# Minibinder mutations at the surface of a flavodoxin

## The target and its site

The target was a flavodoxin from Litoribrevibacter, a member of a family of small electron carriers.

Target sequence: MANITVVYGSVRGNAKTVAETATQLLNTLGHKAELVENPTAALLQSPEMDALLICTSTTGQGDIPQNLVGLYIDIQDKFPMMTNKKAGIIALGDSSYPNFCGAGEKFEELMYELQCGSVSRVTVDATETTQPMADAEPWLKEWATTL

Starting binder, 71 residues: QWEDEEGWPEDDAAMLRIIRAQLRALEASGDEDDEEVQEIVDFLLSIYDYIRDRNEPARRARRERLLAEQQ

Backbone model:
């Protein structure tokens, strides 16, 4: 059983639905997962948080959705070290755009900088599915066994 | 001003303070579906990342210090 914080960034709400469903699945699998709307650097450093799951879409320019920008700059300004904690990333993108997973890649790089013990990312291509959580679910179940 | 920006060129520190404030204000606006706002965010982030990257040696030293304090 792990204490998991789930956060999301979305232009059109897609990542929020994925994050909500992922939170429910992780709790069903026996973890303690909580969806947090306005995460802070202090939360990432909490001794009660074992893992962070980031569900994010990418803008058409390959950048971070507006509602995750605060966490992005917090991480870089405050270096909330997550030493030996685990990070997972569900990156939602549309492969018809260049750099369609850029937000996920940026957070992946940051998780390594924060000394996470493991970092894992799955990419879900919106051009190939209308059910993005169904595509992410096998990865999420496997990721949950590593917690 | 900020202790964790000590040793940075003053212009870089001042610019980041301005950019952080602008990004926070845009995040707080709640206009998540506004593509024009997102374009402004993307532009500000590009400048933020540039200034951050050119100060990487100081940033790396600070990260190493914080990591040592956890041990």
């Amino acid at each position: 059983m792990a204490n998991i914080t789930v956060v999301y960034g979305s232009v059109r709400g897609n990542a929020k639905t994925v994050a909500e469903t992922a939170t429910q699945l992780l709790n069903t699998l026996g973890h303690k997962a909580e969806l947090v709307e306005n995460p802070t650097a202090a939360l990432l450093q909490s001794p009660e948080m074992d893992a962070l799951l980031i569900c994010t879409s990418t803008t058409g320019q390959g950048d971070i959705p507006q509602n995750l920008v605060g966490l992005y700059i917090d991480i870089q300004d405050k270096f909330p070290m997550m030493t030996n904690k685990k990070a997972g990333i569900i990156a939602l993108g549309d492969s018809s755009y260049p750099n369609f997973c850029g937000a996920g890649e940026k957070f992946e790089e940051l998780m390594y900088e924060l000394q996470c013990g493991s970092v894992s990312r799955v990419t879900v291509d919106a051009t190939e599915t209308t059910q993005p959580m169904a595509d992410a679910e096998p990865w999420l179940k496997e990721w949950a066994t590593t917690l | 001003q900020w202790e964790d920006e000590e040793g940075w060129p003053e212009d870089d520190a001042a610019m980041l303070r301005i950019i952080r404030a602008q990004l926070r204000a845009l995040e707080a606006s709640g206009d998540e579906d506004d593509e024009e706002v997102q374009e402004i965010v993307d532009f500000l982030l590009s400048i933020y990342d540039y200034i951050r990257d050119r100060n990487e040696p100081a940033r790396r030293a600070r990260r190493e210090r914080l990591l040592a304090e956890q041990q």

The site centred on the target's helical stretch from Gln66 to Asp77, flanked by loops carrying Thr59 and Phe79. The binder met it mainly with two helices. All structures and binding outcomes here were computed, and none was measured. Each candidate carried two binder mutations made on the best design so far.

## Around the target's Gln76 and Asp77

The first candidate combined D31S and R52D. The binder's Asp31 had grazed target Gln66, while Arg52 hydrogen-bonded to target Tyr72 and Gln76. Predicted affinity was lowered relative to the start. Ser31 gained a backbone hydrogen bond to Gln66, but Asp52 hardly reached Gln76, probably being too short to replace arginine.

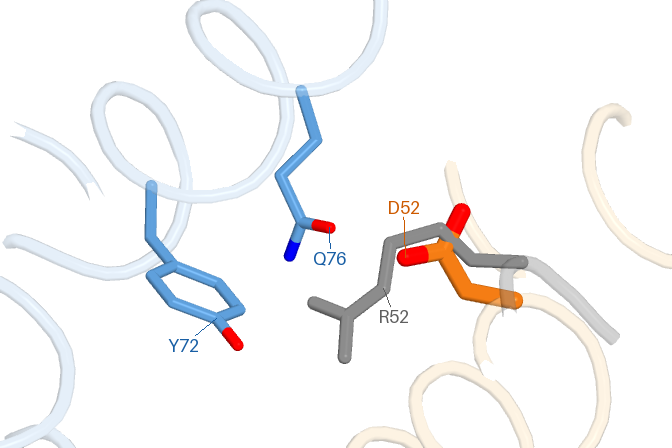
R52D beside target Tyr72 and Gln76, with the old side chain gray, the new one orange and target residues blue. Here and below, any dashes link polar atoms that lie close in one sampled model; the text goes by what most predictions agree on, which may be fewer bonds.

Next came L26S and R59Q. Binder Leu26 had bonded to target Gln66 through its backbone, and Arg59 had rested on target Phe79. The prediction was a regression. Ser26 kept the backbone bond, whereas Gln59 left Phe79 and only brushed target Gln76. Losing arginine's long contact with the ring may have contributed.

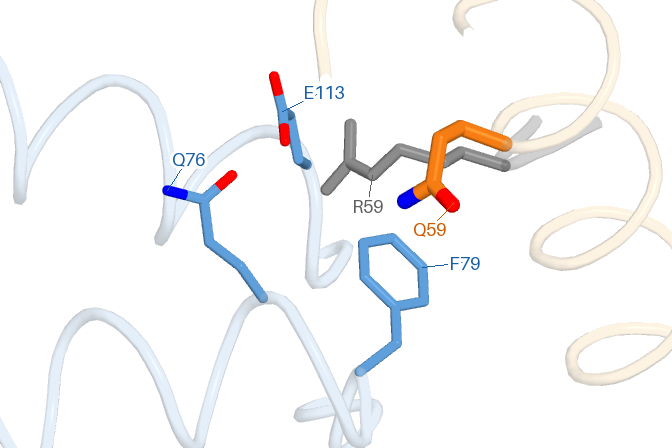
R59Q with target Gln76, Phe79 and Glu113.

R20Y and R62Q replaced two binder arginines. Arg20 had packed on target Ile73 and formed a salt bridge with Asp77; Arg62 had touched target Phe79 and bonded to the Asp77 backbone. This candidate was predicted to bind far more loosely. No reliable pose emerged, though removing two positive charges beside an aspartate was a plausible cause.

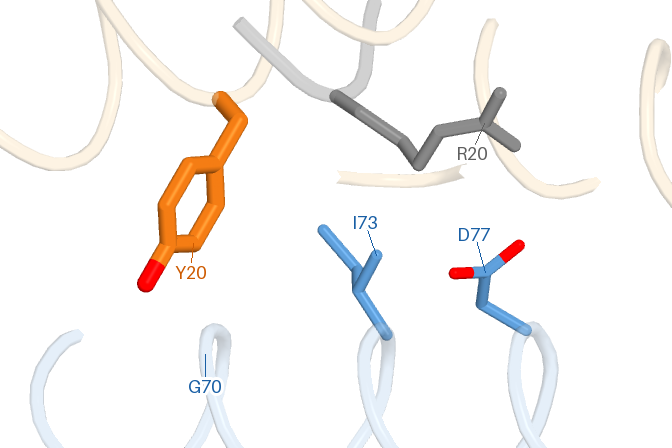
R20Y with target Gly70, Ile73 and Asp77.

## The target's Gln66 to Gly70 stretch

L26A shortened the binder leucine whose backbone met target Gln66. It came with Q38K, where glutamine had packed on target Thr59 and Pro65 and bonded to the backbone of Ile64 and Gln66. Predicted affinity was about unchanged, and neither mutation was kept. Ala26 retained its bond, which needed no particular side chain. Lys38 kept only the Thr59 contact, so the glutamine's bonds seemed dispensable here.

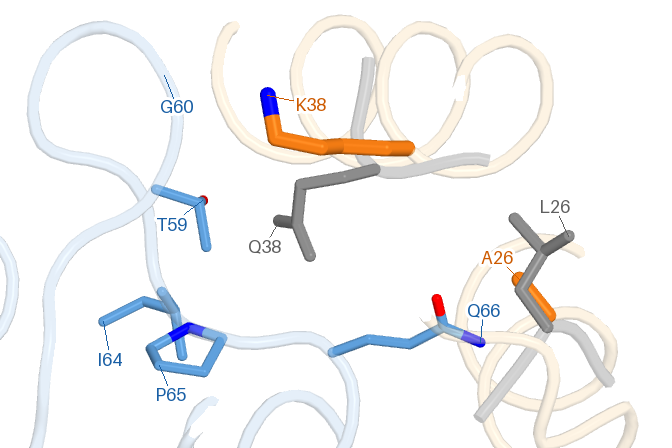
Q38K and L26A with target Thr59, Ile64, Pro65 and Gln66.

E27Y and D31Y introduced two aromatic rings. Binder Glu27 had packed on target Val69 and bonded to the Gly70 backbone, while Asp31 had skimmed Gln66. The computed result fell behind the best design so far. The pose was too uncertain to show contacts that might explain it.

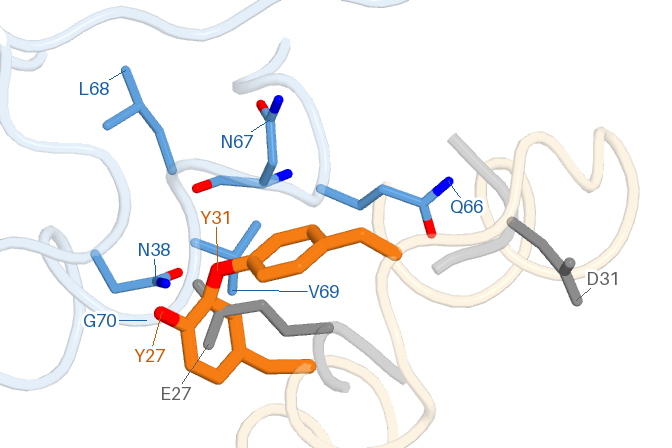
E27Y and D31Y near target Asn38 and Gln66 through Gly70.

E27M and R59M put methionine in place of the binder's contacts with target Val69 and Gly70 at one end and Phe79 at the other. Modelled binding loosened. Met27 packed on target Gln66 and Val69 but lost the Gly70 hydrogen bond, and Met59, like glutamine before it, left Phe79. Either loss could have mattered.

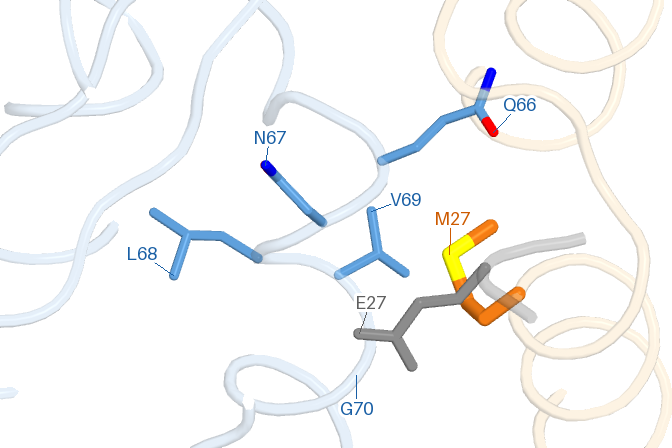
E27M with target Gln66 through Gly70.

E27Y was then paired with R52K, changing the binder's links to target Gly70 and to Tyr72 and Gln76. Predicted affinity dropped. Tyr27 reached target Asn38 and Asn67 instead of Gly70. Lys52 bonded to the Gln76 backbone and formed a salt bridge with Asp77, but lost Tyr72. The new contacts apparently did not replace the old.

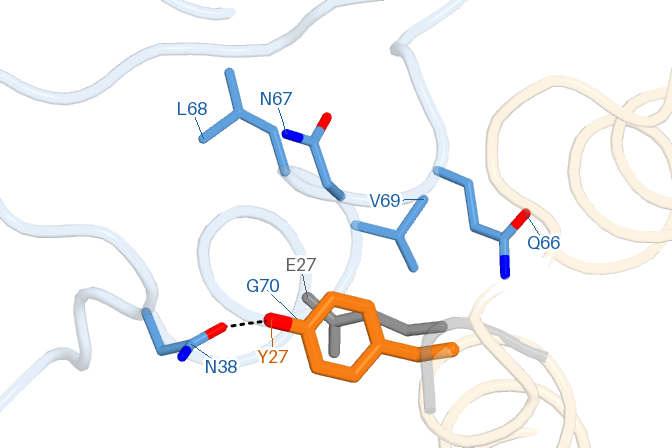
E27Y with target Asn38, Asn67 and Gly70.

Another candidate joined E27Y, again replacing the partner of target Gly70, with L45D. Binder Leu45 had packed on target Val69 and Tyr72. The prediction was a large regression, with no dependable pose. Since the other Tyr27 candidates lost less, placing a charge against this hydrophobic patch probably added to the damage.

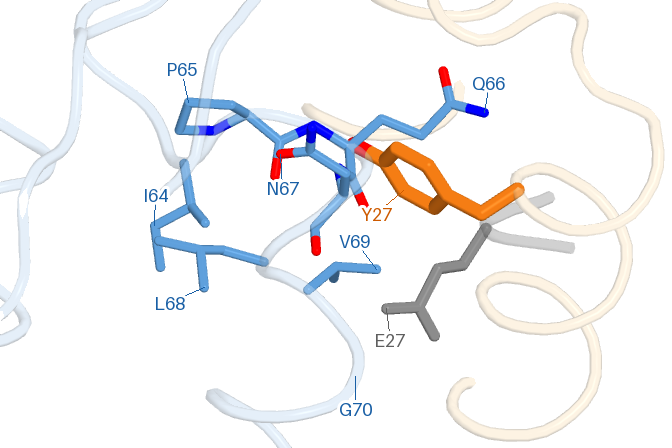
E27Y laid onto the earlier design's pose, with target Ile64 through Gly70.

## The target's Ile73 and the surrounding face

L23F and R24L altered neighbours in the binder's first helix. Leu23 had packed on target Val69 and Ile73; Arg24 had bonded to the Gly70 backbone and paired with Asp74. Binding was predicted to weaken. Phe23 kept both hydrophobic contacts, but Leu24 made no lasting contact, which pointed toward the missing arginine.

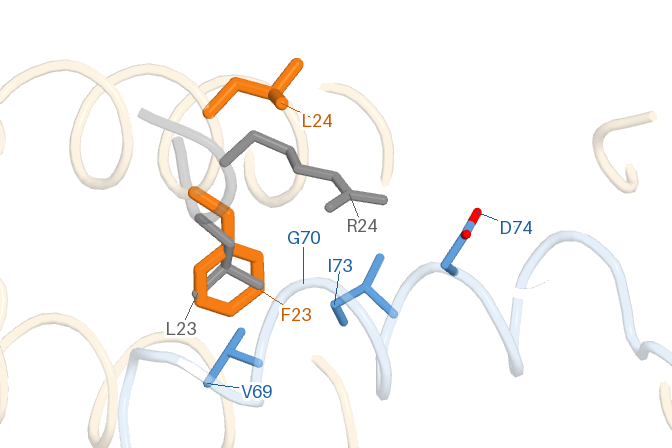
L23F and R24L with target Val69, Gly70, Ile73 and Asp74.

Y48I and R62K followed. Binder Tyr48 had packed on target Ile73 and Gln76 and bonded to Asp77, while Arg62 had held the Asp77 backbone and Phe79. Predicted affinity fell sharply, and the binder could not be placed with confidence. Isoleucine lacked tyrosine's reach and hydroxyl, but the lysine could equally have been responsible.

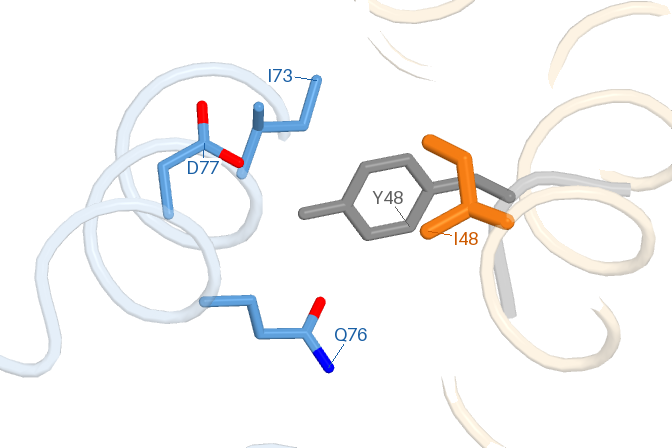
Y48I with target Ile73, Gln76 and Asp77.

Q38L and R63V made two binder positions hydrophobic. Gln38 had bonded to the backbone of target Ile64 and Gln66, and Arg63 had lain against target Phe79 and Met81. The computed outcome was a large regression, without a trustworthy pose. Leucine may have suited the polar backbone less than lysine had, or valine may have been too short.

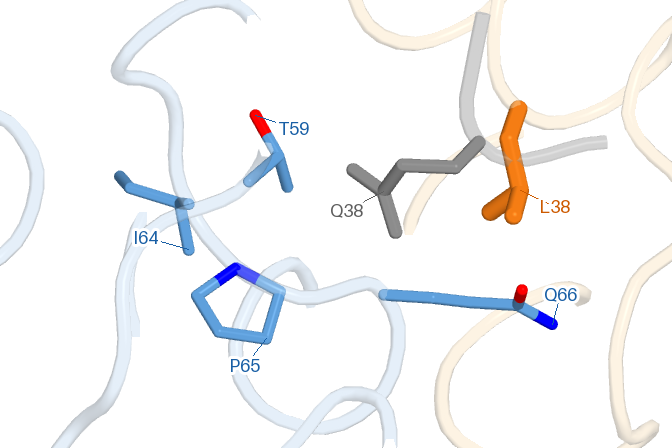
Q38L laid onto the earlier design's pose, with target Thr59, Ile64, Pro65 and Gln66.

D31S returned alongside V41L. Binder Asp31 had only skimmed target Gln66, as Val41 had Ile64, Gln66 and Val69. This candidate was expected to bind about as before and was set aside. Ser31 stayed marginal, and Leu41 packed on Gln66 while contacts elsewhere slipped. Serine's apparent harmlessness cast suspicion on R52D in the first candidate.

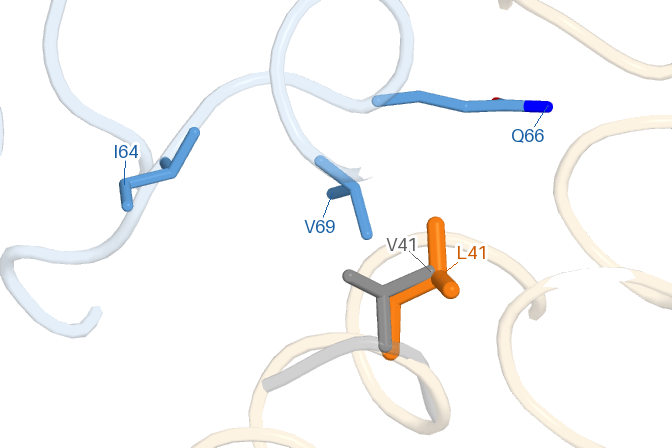
V41L with target Ile64, Gln66 and Val69.

D4P and R20K both lay near target Asp77. The binder's loop residue Asp4 had grazed it, and Arg20 had formed a salt bridge with it while packing on Ile73. Predicted affinity rose greatly, and both mutations were carried forward. Pro4 packed on Asp77, Lys20 kept the salt bridge and Ile73 contact, and binder Tyr48 moved its hydrogen bond to target Gln76. Removing a negative charge near Asp77 may have helped, although binder Glu5 now sat close to it.

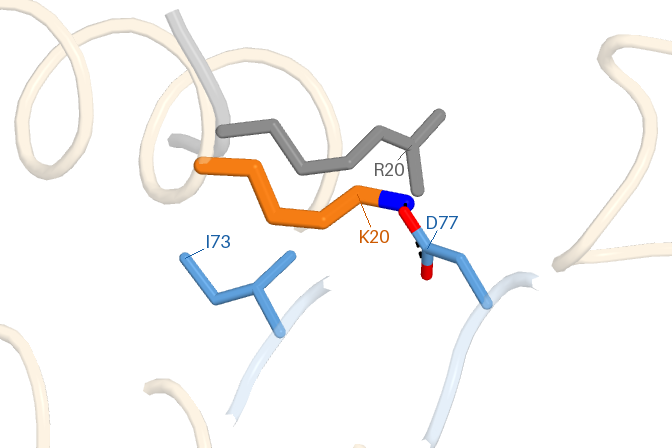
R20K with target Ile73 and Asp77.

## The target backbone near Gln66 and the helix beyond

E27S and E32T were made on this new design. Binder Glu27 had bonded to the target's Gly70 backbone, and Glu32 had brushed Gln66. The prediction improved on the best design so far, and both were kept. Ser27 bonded to the backbone of target Gln66, Asn67 and Gly70, while Thr32 only skimmed Ser10 and Val11. The small serine may have allowed a closer fit, since binder Val41 and Leu45 gained packing on target Val69, although Arg24 lost its Asp74 salt bridge.

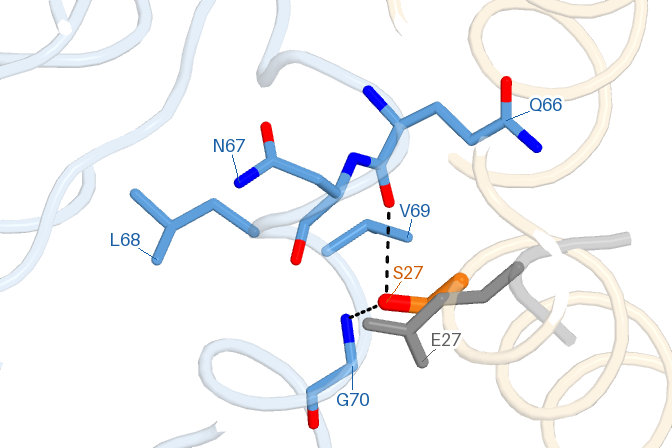
E27S with target Gln66 through Gly70.

Q38I and Y48W came next. Binder Gln38 still bonded to the backbone of target Ile64 and Gln66, and Tyr48 packed on Tyr72 and Ile73 and bonded to Gln76. Modelled binding became far looser, with no credible pose. Each position had now fared poorly with two different replacements, though never changed alone.

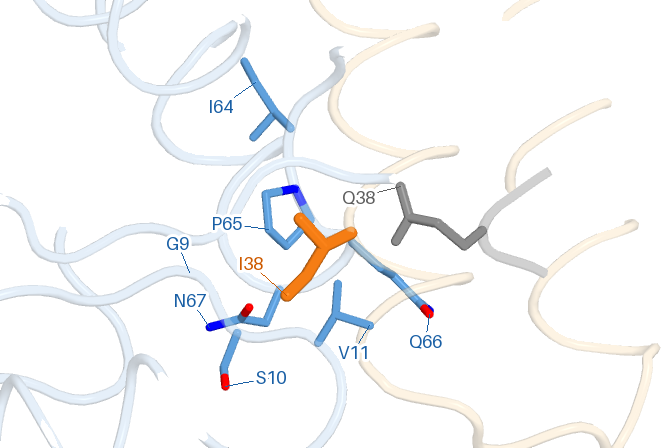
Q38I laid onto the earlier design's pose, with target Val11 and Ile64 through Asn67.

K20R and S27E restored two starting residues. Binder Lys20 had engaged target Ile73 and Asp77, and Ser27 the backbone of Gln66, Asn67 and Gly70. Predicted affinity was greatly lowered. Arg20 made the same contacts as lysine, but Glu27 kept only Gly70, and binder Val41 lost its packing on Val69. Pro4 and Thr32 were evidently insufficient alone; the contacts favored serine as the explanation without excluding lysine.

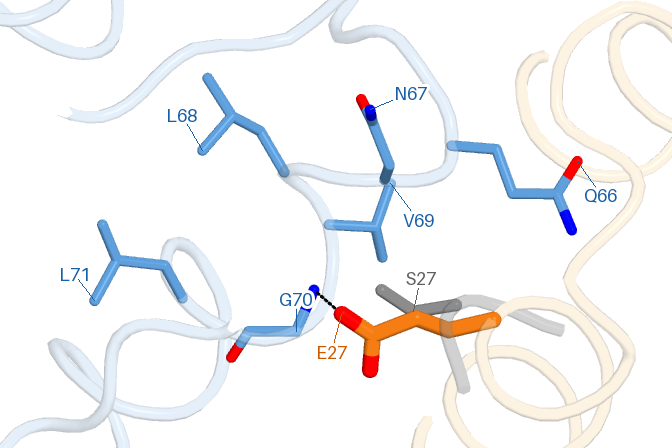
S27E with target Gln66 through Leu71.

## The whole interface

The best design overall carried D4P, R20K, E27S and E32T. It was predicted to bind far better than the start, with a confidently modelled interface.

Final sequence: QWEPEEGWPEDDAAMLRIIKAQLRALSASGDTDDEEVQEIVDFLLSIYDYIRDRNEPARRARRERLLAEQQ

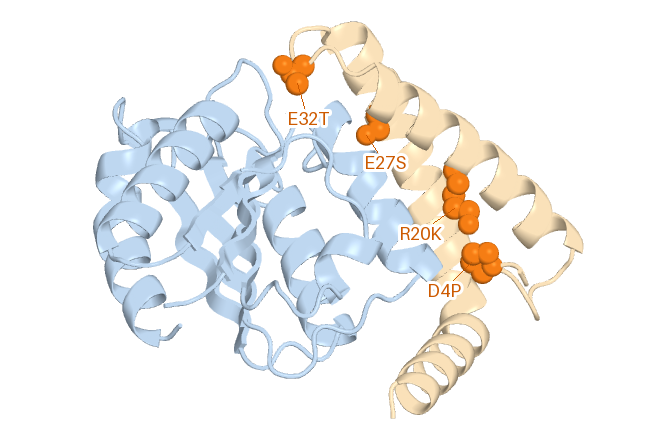
The final complex, with the target pale blue, the binder pale orange and side chains that differ from the start as orange spheres.

The predictions favored a hydrophobic centre, with binder Leu23, Val41, Leu45 and Tyr48 covering target Val69, Tyr72 and Ile73. Beside it, they favored a small hydrogen-bonding serine at binder position 27 and a polar side chain at 38, both facing the target backbone around Gln66. Binder positions 26 and 31 appeared more tolerant.

Around target Asp77, the predictions favored positive partners, binder Lys20 and Arg24, with proline rather than aspartate at position 4. Long arginines at binder positions 52, 59, 62 and 63 served the rim formed by target Tyr72, Gln76, Asp77, Phe79 and Glu113.

The predictions argued against bulk at binder position 27, negative charge at 45, leucine or isoleucine at 38, and replacing Tyr48 or the rim arginines. Because every mutation came with a partner, each of these preferences remained an inference.